# Mutating a nanobody against an ArsR-family regulator

Our target is a putative ArsR-family transcriptional regulator from Eubacteriales.

Target sequence: MDVVKIAKAFSDPLRWQIFLRIANREAAFYETDKPGVCVCDLVEGMGLLQSKVSYHIKELKEAGLISEVARGKWNYYNVNRDTLQAYLHTMGQLFGS

Starting nanobody, numbered sequentially along the chain: QVQLQESGGGLVQAGGSLRLSCAASGSLSSLFFVGWYRQAPGKQREFVAISLLFLADYAGSVKGRFTISRDNAKNTVYLQMNSLEPEDTAVYYCNVNTVSGLYWGQGTQVTVSA

Here is the predicted structure of the unmutated complex.
Amino acid sequence: MDVVKIAKAFSDPLRWQIFLRIANREAAFYETDKPGVCVCDLVEGMGLLQSKVSYHIKELKEAGLISEVARGKWNYYNVNRDTLQAYLHTMGQLFGS
Amino acid sequence: QVQLQESGGGLVQAGGSLRLSCAASGSLSSLFFVGWYRQAPGKQREFVAISLLFLADYAGSVKGRFTISRDNAKNTVYLQMNSLEPEDTAVYYCNVNTVSGLYWGQGTQVTVSA
Repeated sequence: MDVVKIAKAFSDPLRWQIFLRIANREAAFYETDKPGVCVCDLVEGMGLLQSKVSYHIKELKEAGLISEVARGKWNYYNVNRDTLQAYLHTMGQLFGS
Repeated sequence: QVQLQESGGGLVQAGGSLRLSCAASGSLSSLFFVGWYRQAPGKQREFVAISLLFLADYAGSVKGRFTISRDNAKNTVYLQMNSLEPEDTAVYYCNVNTVSGLYWGQGTQVTVSA
């Protein structure tokens, strides 16, 4: 887990909103058969260009913040809980002992 | 731009429970982290709990006894404190980290008597 790379990934407001959408749709995921959120879901839900969404997905994936599951011809994304838990632990220590 | 108000502190006997609240004013739609820290007299401020989304982490000394939670509809963060011990006596502070900055509450006193 690279804390600087994660912090950089979260510094872009649009990328943060994309990340939140993945996390929030994961909470509602139990109502569907999808293994995660696809780029198409984000394009439709946010009204963004597919290339812009794909760029930010790549940045989140390279930071280890989301994981990819291939199913058929589609890729699906979920938050990477292990990476987030490690990052959360580090951030908790910044303001106390 | 975000103002925080803690409440729910007080005096409680050992073994008792308290729930601290941290009410936020303004928009919280962009919260990254919410956390609780505490400071006992003569000691350094220490980490208690932090939360991001559906995840939480705790100091070892409170793990299993304290639970952080959030009610987005009320813009409020909670710390449920069970099985309180005299060593938990401190001023408890909430903080929130947003895209616009880091904000701290004023603190609420928790006193646990033997």

Every structure and outcome here comes from computation, and none has been measured.

## 1. F33H+I50W

We begin with the starting nanobody as our parent. Its F33, in CDR1, lies against target Y87, L88 and M91, while I50, in CDR2, meets target L88, M91 and G92.

The F33H+I50W mutant is predicted to bind far worse, with no reliable pose. Histidine may be too polar for this hydrophobic patch, or tryptophan too bulky.

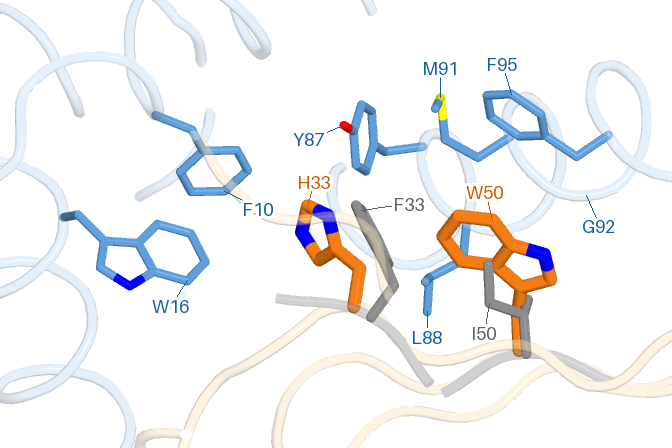
F33H+I50W near target Y87, L88, M91 and G92, with old side chains gray, new ones orange and target residues blue. These views use one predicted model apiece and draw its polar contacts as dashes; the text follows the consensus of the predictions, so the two can differ.

## 2. F32D+V99L

The binder's F32 rests on target W16, and V99, in CDR3, has no steady partner.

This pair sharply impairs predicted binding, and no dependable pose emerges. Putting a charge against a tryptophan ring could be costly, though leucine may share the blame.

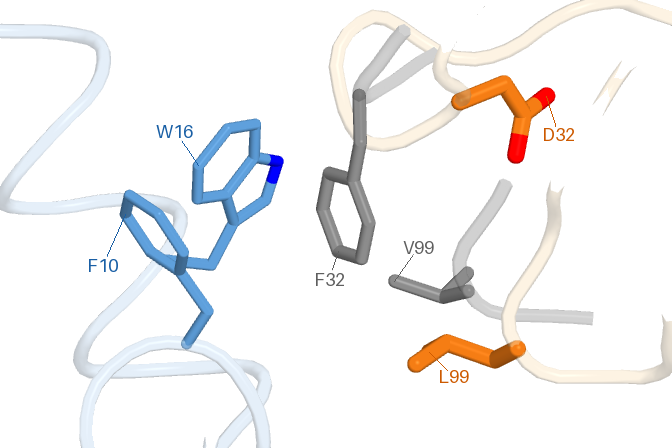
F32D+V99L near target F10 and W16.

## 3. I50T+F54Y

Both sit in CDR2: I50 covers target L88, M91 and G92, and F54 leans on target R81.

Predicted engagement is reduced relative to the parent, and the pose is uncertain. Each mutation introduces a hydroxyl, which may be unwelcome in a packed interface.

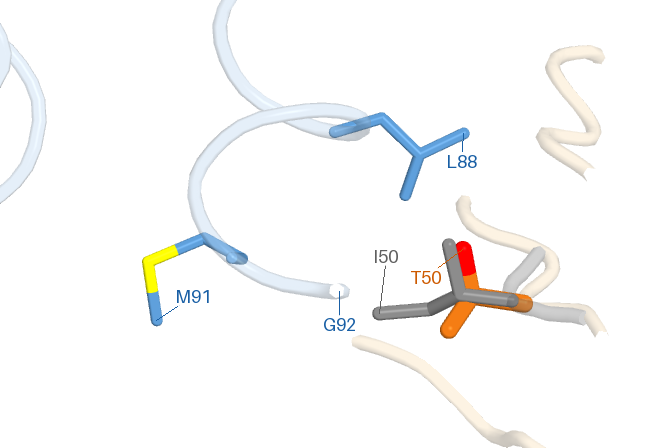
I50T near target L88, M91 and G92, with the mutant laid onto the parent's pose.

## 4. S30N+D57E

S30, in CDR1, grazes target W16. D57, in CDR2, contacts target L88 and hydrogen-bonds to target H89.

Modelled engagement strengthens, and this mutant becomes the parent. E57 keeps the old contacts and adds a hydrogen bond to target Q85, while N30 brushes target Q17. Longer reach may help, but we cannot separate the two mutations.

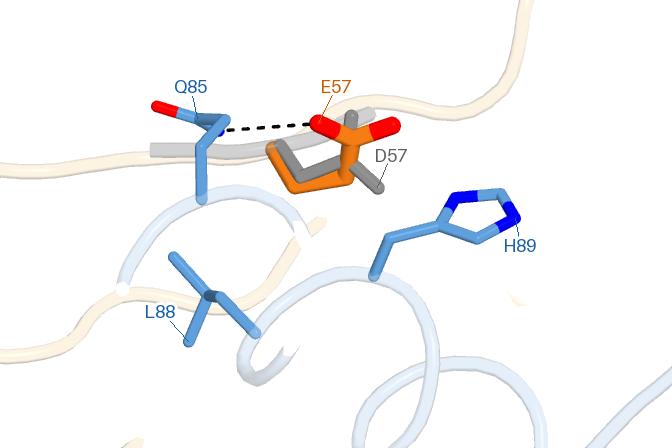
D57E near target Q85, L88 and H89.

## 5. L31I+F32V

Back in CDR1, L31 only skims target W16, while F32 presses against it.

These mutations make the binder far better in prediction, and we carry both forward. I31 remains peripheral, but V32 reaches target F10 as well as W16. N30 now lies on target W16 and hydrogen-bonds to Q17, and binder L52 gains target Y87. The A56 backbone bond to target Q85 goes, as does E57's contact with target L88. A smaller residue at 32 may let the loop settle closer.

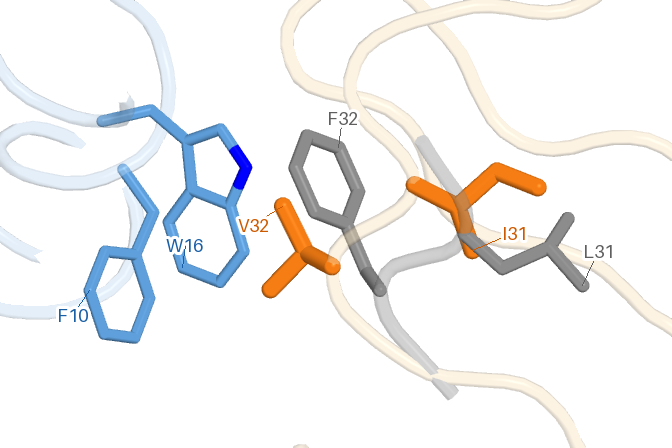
L31I+F32V near target F10 and W16.

## 6. L53I+A56R

In CDR2, L53 contacts target F19, and A56 sits at the fringe of target Q85 and L88.

After L53I+A56R, the binder is expected to hold on about as tightly as the parent, which stays. I53 spreads across target W16, F19, L20 and A23, while R56 remains marginal. So more contacts need not mean a better design.

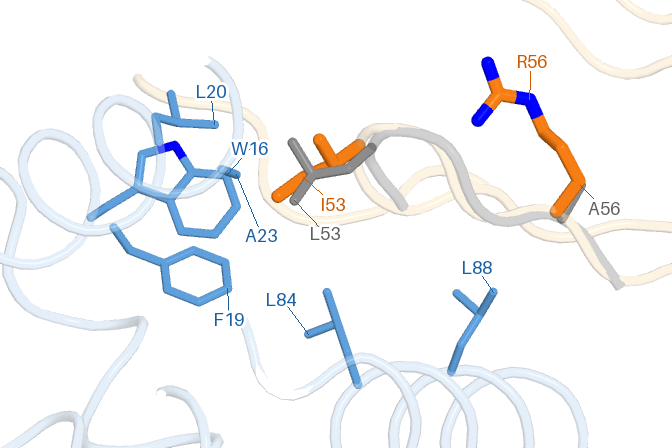
L53I+A56R near target W16, F19, L20, A23 and L88.

## 7. I31L+V99P

I31 grazes target W16. In this parent, V99 nestles against target F10, S11, P13 and W16.

The mutant is predicted to bind far worse and has no reliable pose. Proline may distort CDR3, although the return to leucine at 31 could also matter.

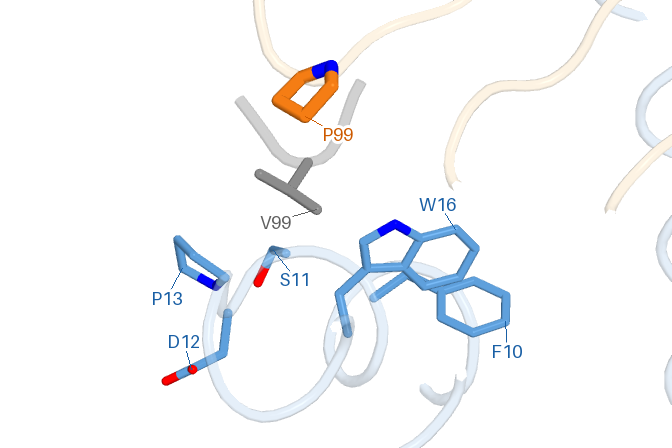
V99P near target F10, S11, P13 and W16.

## 8. N30I+F33H

N30 touches target W16 and hydrogen-bonds to Q17. F33 lies against target Y87, M91 and F95.

Together, these mutations impair predicted binding. I30 contacts target P13 and W16 but cannot make the hydrogen bond, and H33 loses target F95. Binder L53 gains target W16, while V99 leaves F10 and W16. Both the amide and the phenyl ring may have been useful.

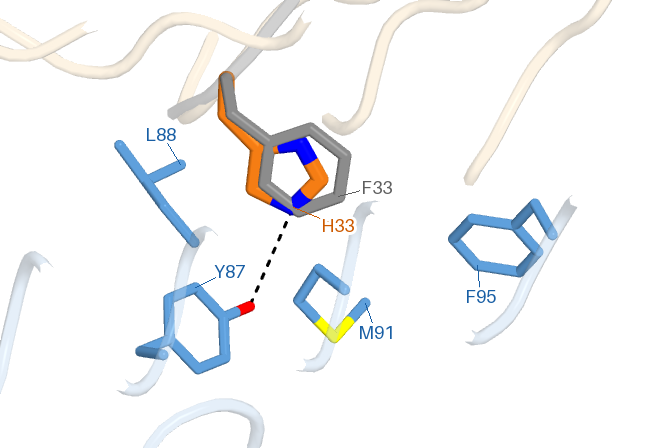
F33H near target Y87, M91 and F95.

## 9. V32F+E57D

Here we have two reversions. V32 contacts target F10 and W16, and E57 hydrogen-bonds to target H89.

The predicted effect is a large drop in engagement. D57 keeps its bond, but F32 reaches only target W16, and binder V99 loses target F10, S11 and P13. CDR2's new contacts with target V79 and Q85 do not make up for it. Perhaps the ring crowds V99 out.

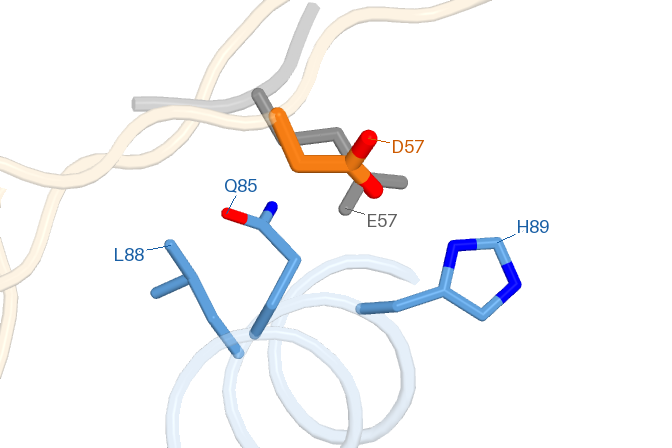
E57D near target Q85, L88 and H89.

## 10. A56T+E57D

A56 barely reaches target Q85 and L88, while E57 rests on target H89 and hydrogen-bonds to it.

Modelled engagement stays about the same, so we keep the parent. D57 retains the bond with less packing, and the T56 backbone bonds to target Q85. Unless threonine is compensating, this points to V32F as the trouble in mutant 9.

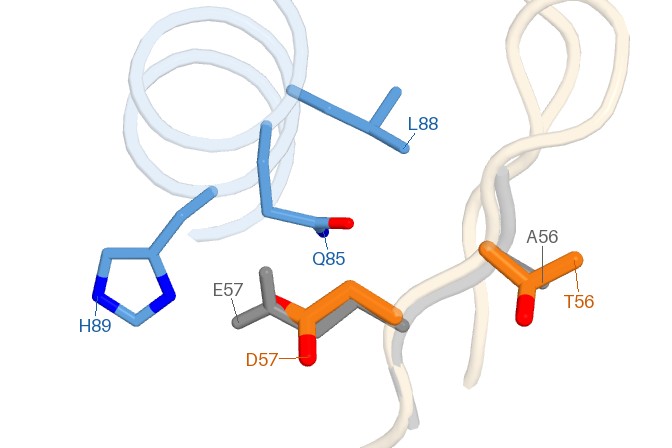
A56T+E57D near target Q85, L88 and H89.

## 11. V32W+L52S

V32 sits on target F10 and W16. L52, in CDR2, fits against target L84, Y87 and L88.

This combination makes predicted binding far worse, and the binder adopts a different pose. W32 lands on target V79, R81 and L84, and S52 has no lasting contact. Extra bulk at 32 and a lost hydrophobic anchor could each unseat it.

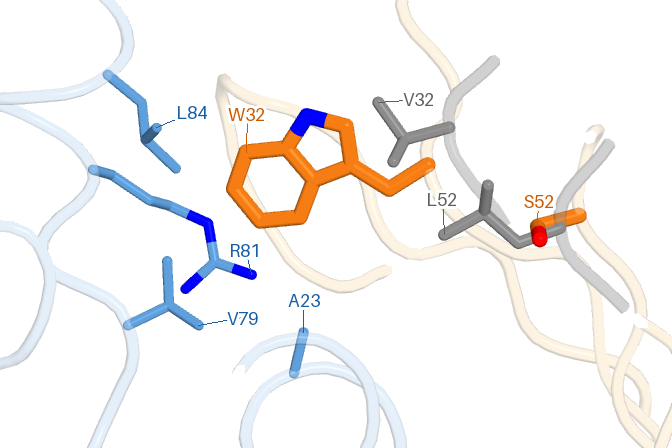
V32W+L52S near target V79, R81 and L84, with the parent laid onto the new pose.

## 12. I31E+I50T

I31 lies at the edge of target W16, and I50 covers target L88, M91 and G92.

After these mutations, the modelled grip is far looser than the parent's, with no trustworthy pose. Threonine may again be too polar, but the new charge at 31 is also a suspect.

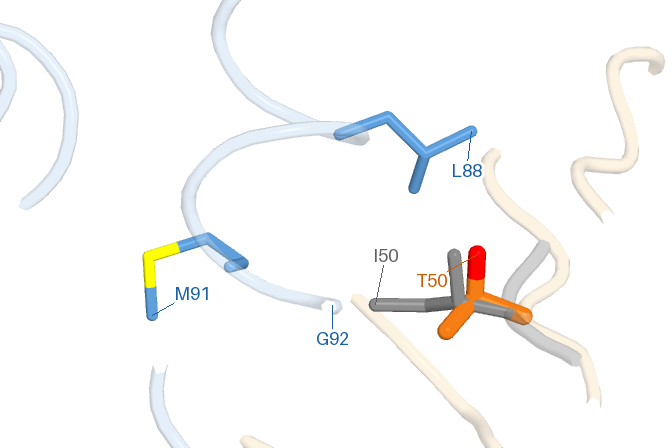
I50T near target L88, M91 and G92, with the mutant superimposed on the parent's pose.

## 13. V32M+F54W

V32 meets target F10 and W16, and F54 meets target R81.

The V32M+F54W mutant is predicted to bind far worse. Yet M32 keeps both partners, and W54 adds target A23. Binder V99 loses target F10, hinting again at crowding, but the contacts hardly explain so large a drop.

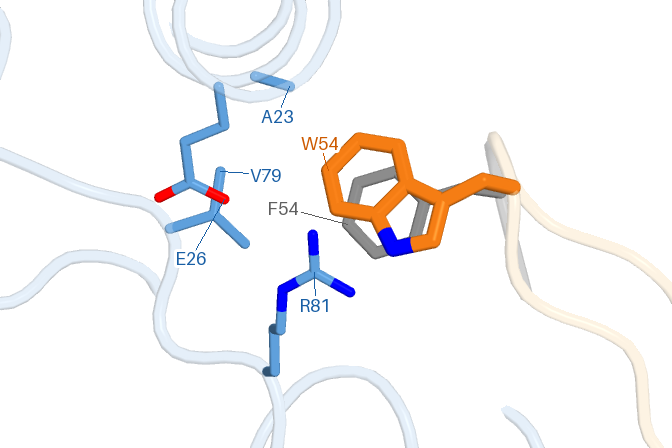
F54W near target A23, V79 and R81.

## 14. I50T+L52R

I50 and L52 together cover target L84, Y87, L88, M91 and G92.

The pair severely impairs predicted binding, leaving the pose unresolved. A hydroxyl and a positive charge probably make poor partners for this nonpolar helix face.

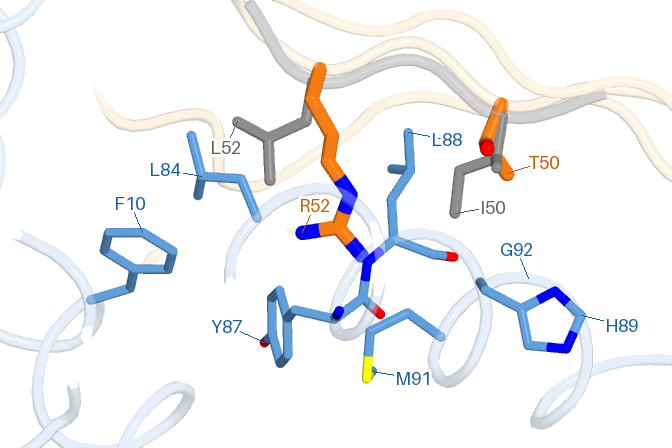
I50T+L52R near target L84, Y87, L88 and M91, with the mutant laid onto the parent's pose.

## 15. L55N+E57S

L55, in CDR2, lies along target L84 and Q85, and E57 hydrogen-bonds to target H89.

Predicted engagement is greatly reduced, and no convincing pose appears. Asparagine gives up hydrophobic surface, and serine may be too short to reach the histidine.

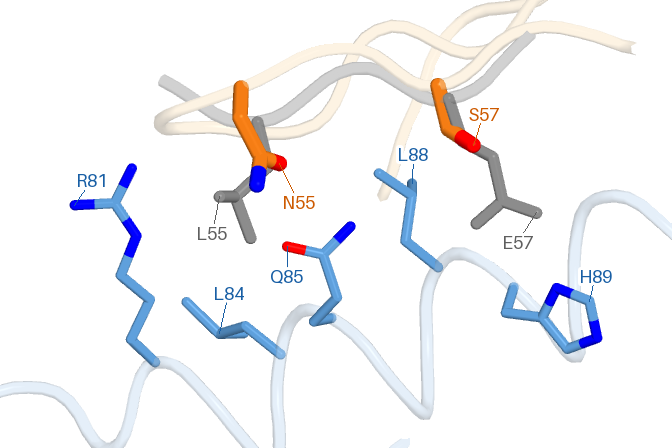
L55N+E57S near target L84, Q85 and H89, with the mutant overlaid on the parent's pose.

## 16. I31F+L102E

I31 skims target W16, and L102, in CDR3, rests on target F95.

Modelled engagement weakens. F31 stays peripheral, and E102 still meets target F95, now bringing a charge near its ring. Binder S29 and Q44 gain contacts, but N30 loses target W16 and Q17, and V99 loses target F10. Shifted loops or the charge could be responsible.

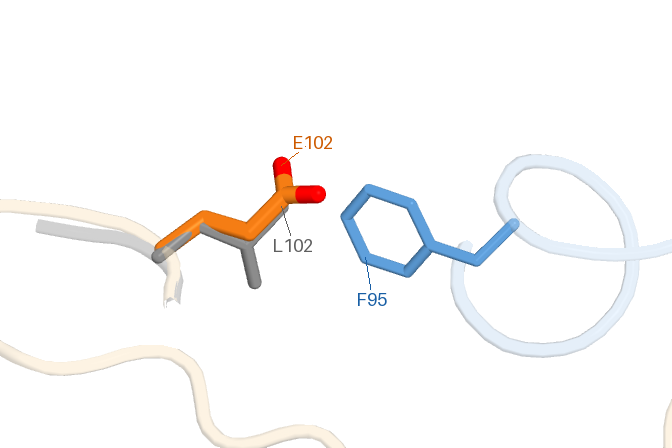
L102E beside target F95.

## 17. I50V+L55N

I50 contacts target L88, M91 and G92, and L55 contacts target L84 and Q85.

These mutations make the binder far worse in prediction, without a reliable pose. Both trim hydrophobic surface. L55N also featured in mutant 15, but we never see it alone.

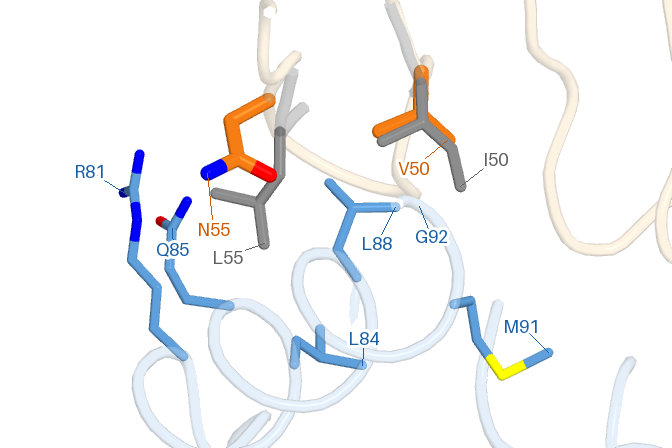
I50V+L55N near target L84, Q85, L88 and M91, with the mutant laid onto the parent's pose.

## What this target wants

The best design is mutant 5, carrying S30N+L31I+F32V+D57E. It is predicted to bind far better than the start, with a confidently modelled interface.

Final sequence: QVQLQESGGGLVQAGGSLRLSCAASGSLSNIVFVGWYRQAPGKQREFVAISLLFLAEYAGSVKGRFTISRDNAKNTVYLQMNSLEPEDTAVYYCNVNTVSGLYWGQGTQVTVSA

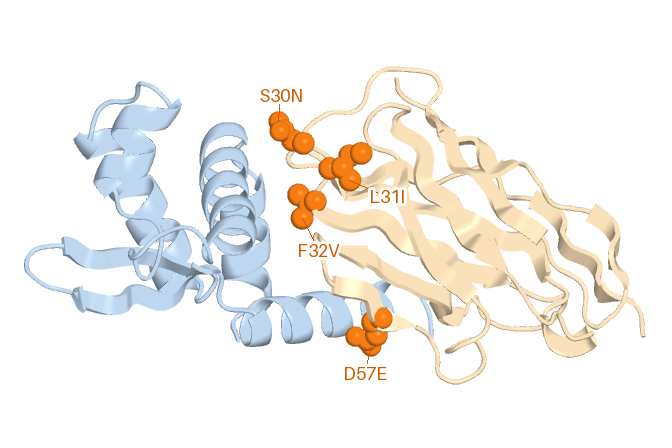
The final complex, with the target pale blue, the binder pale orange and side chains that differ from the start as orange spheres.

Because mutations came in pairs, our lessons about single positions are inferences. The predictions favor compact valines at binder positions 32 and 99, against target F10 and W16, with I31 alongside and N30 bonding to target Q17.

Along the target helix from L84 to F95, they favor hydrophobic side chains: the binder's F33, I50, L52, L55 and L102. Binder L53 and F54 extend the contact to target F19 and R81, and an acid at 57, glutamate or perhaps aspartate, suits target H89. Framework Y37, R45, F47 and W104, never mutated here, hold the target's tail from G92 to S97.

What the predictions suggest avoiding is bulk or charge at 32, proline at 99, and polar replacements for the hydrophobic residues facing that helix.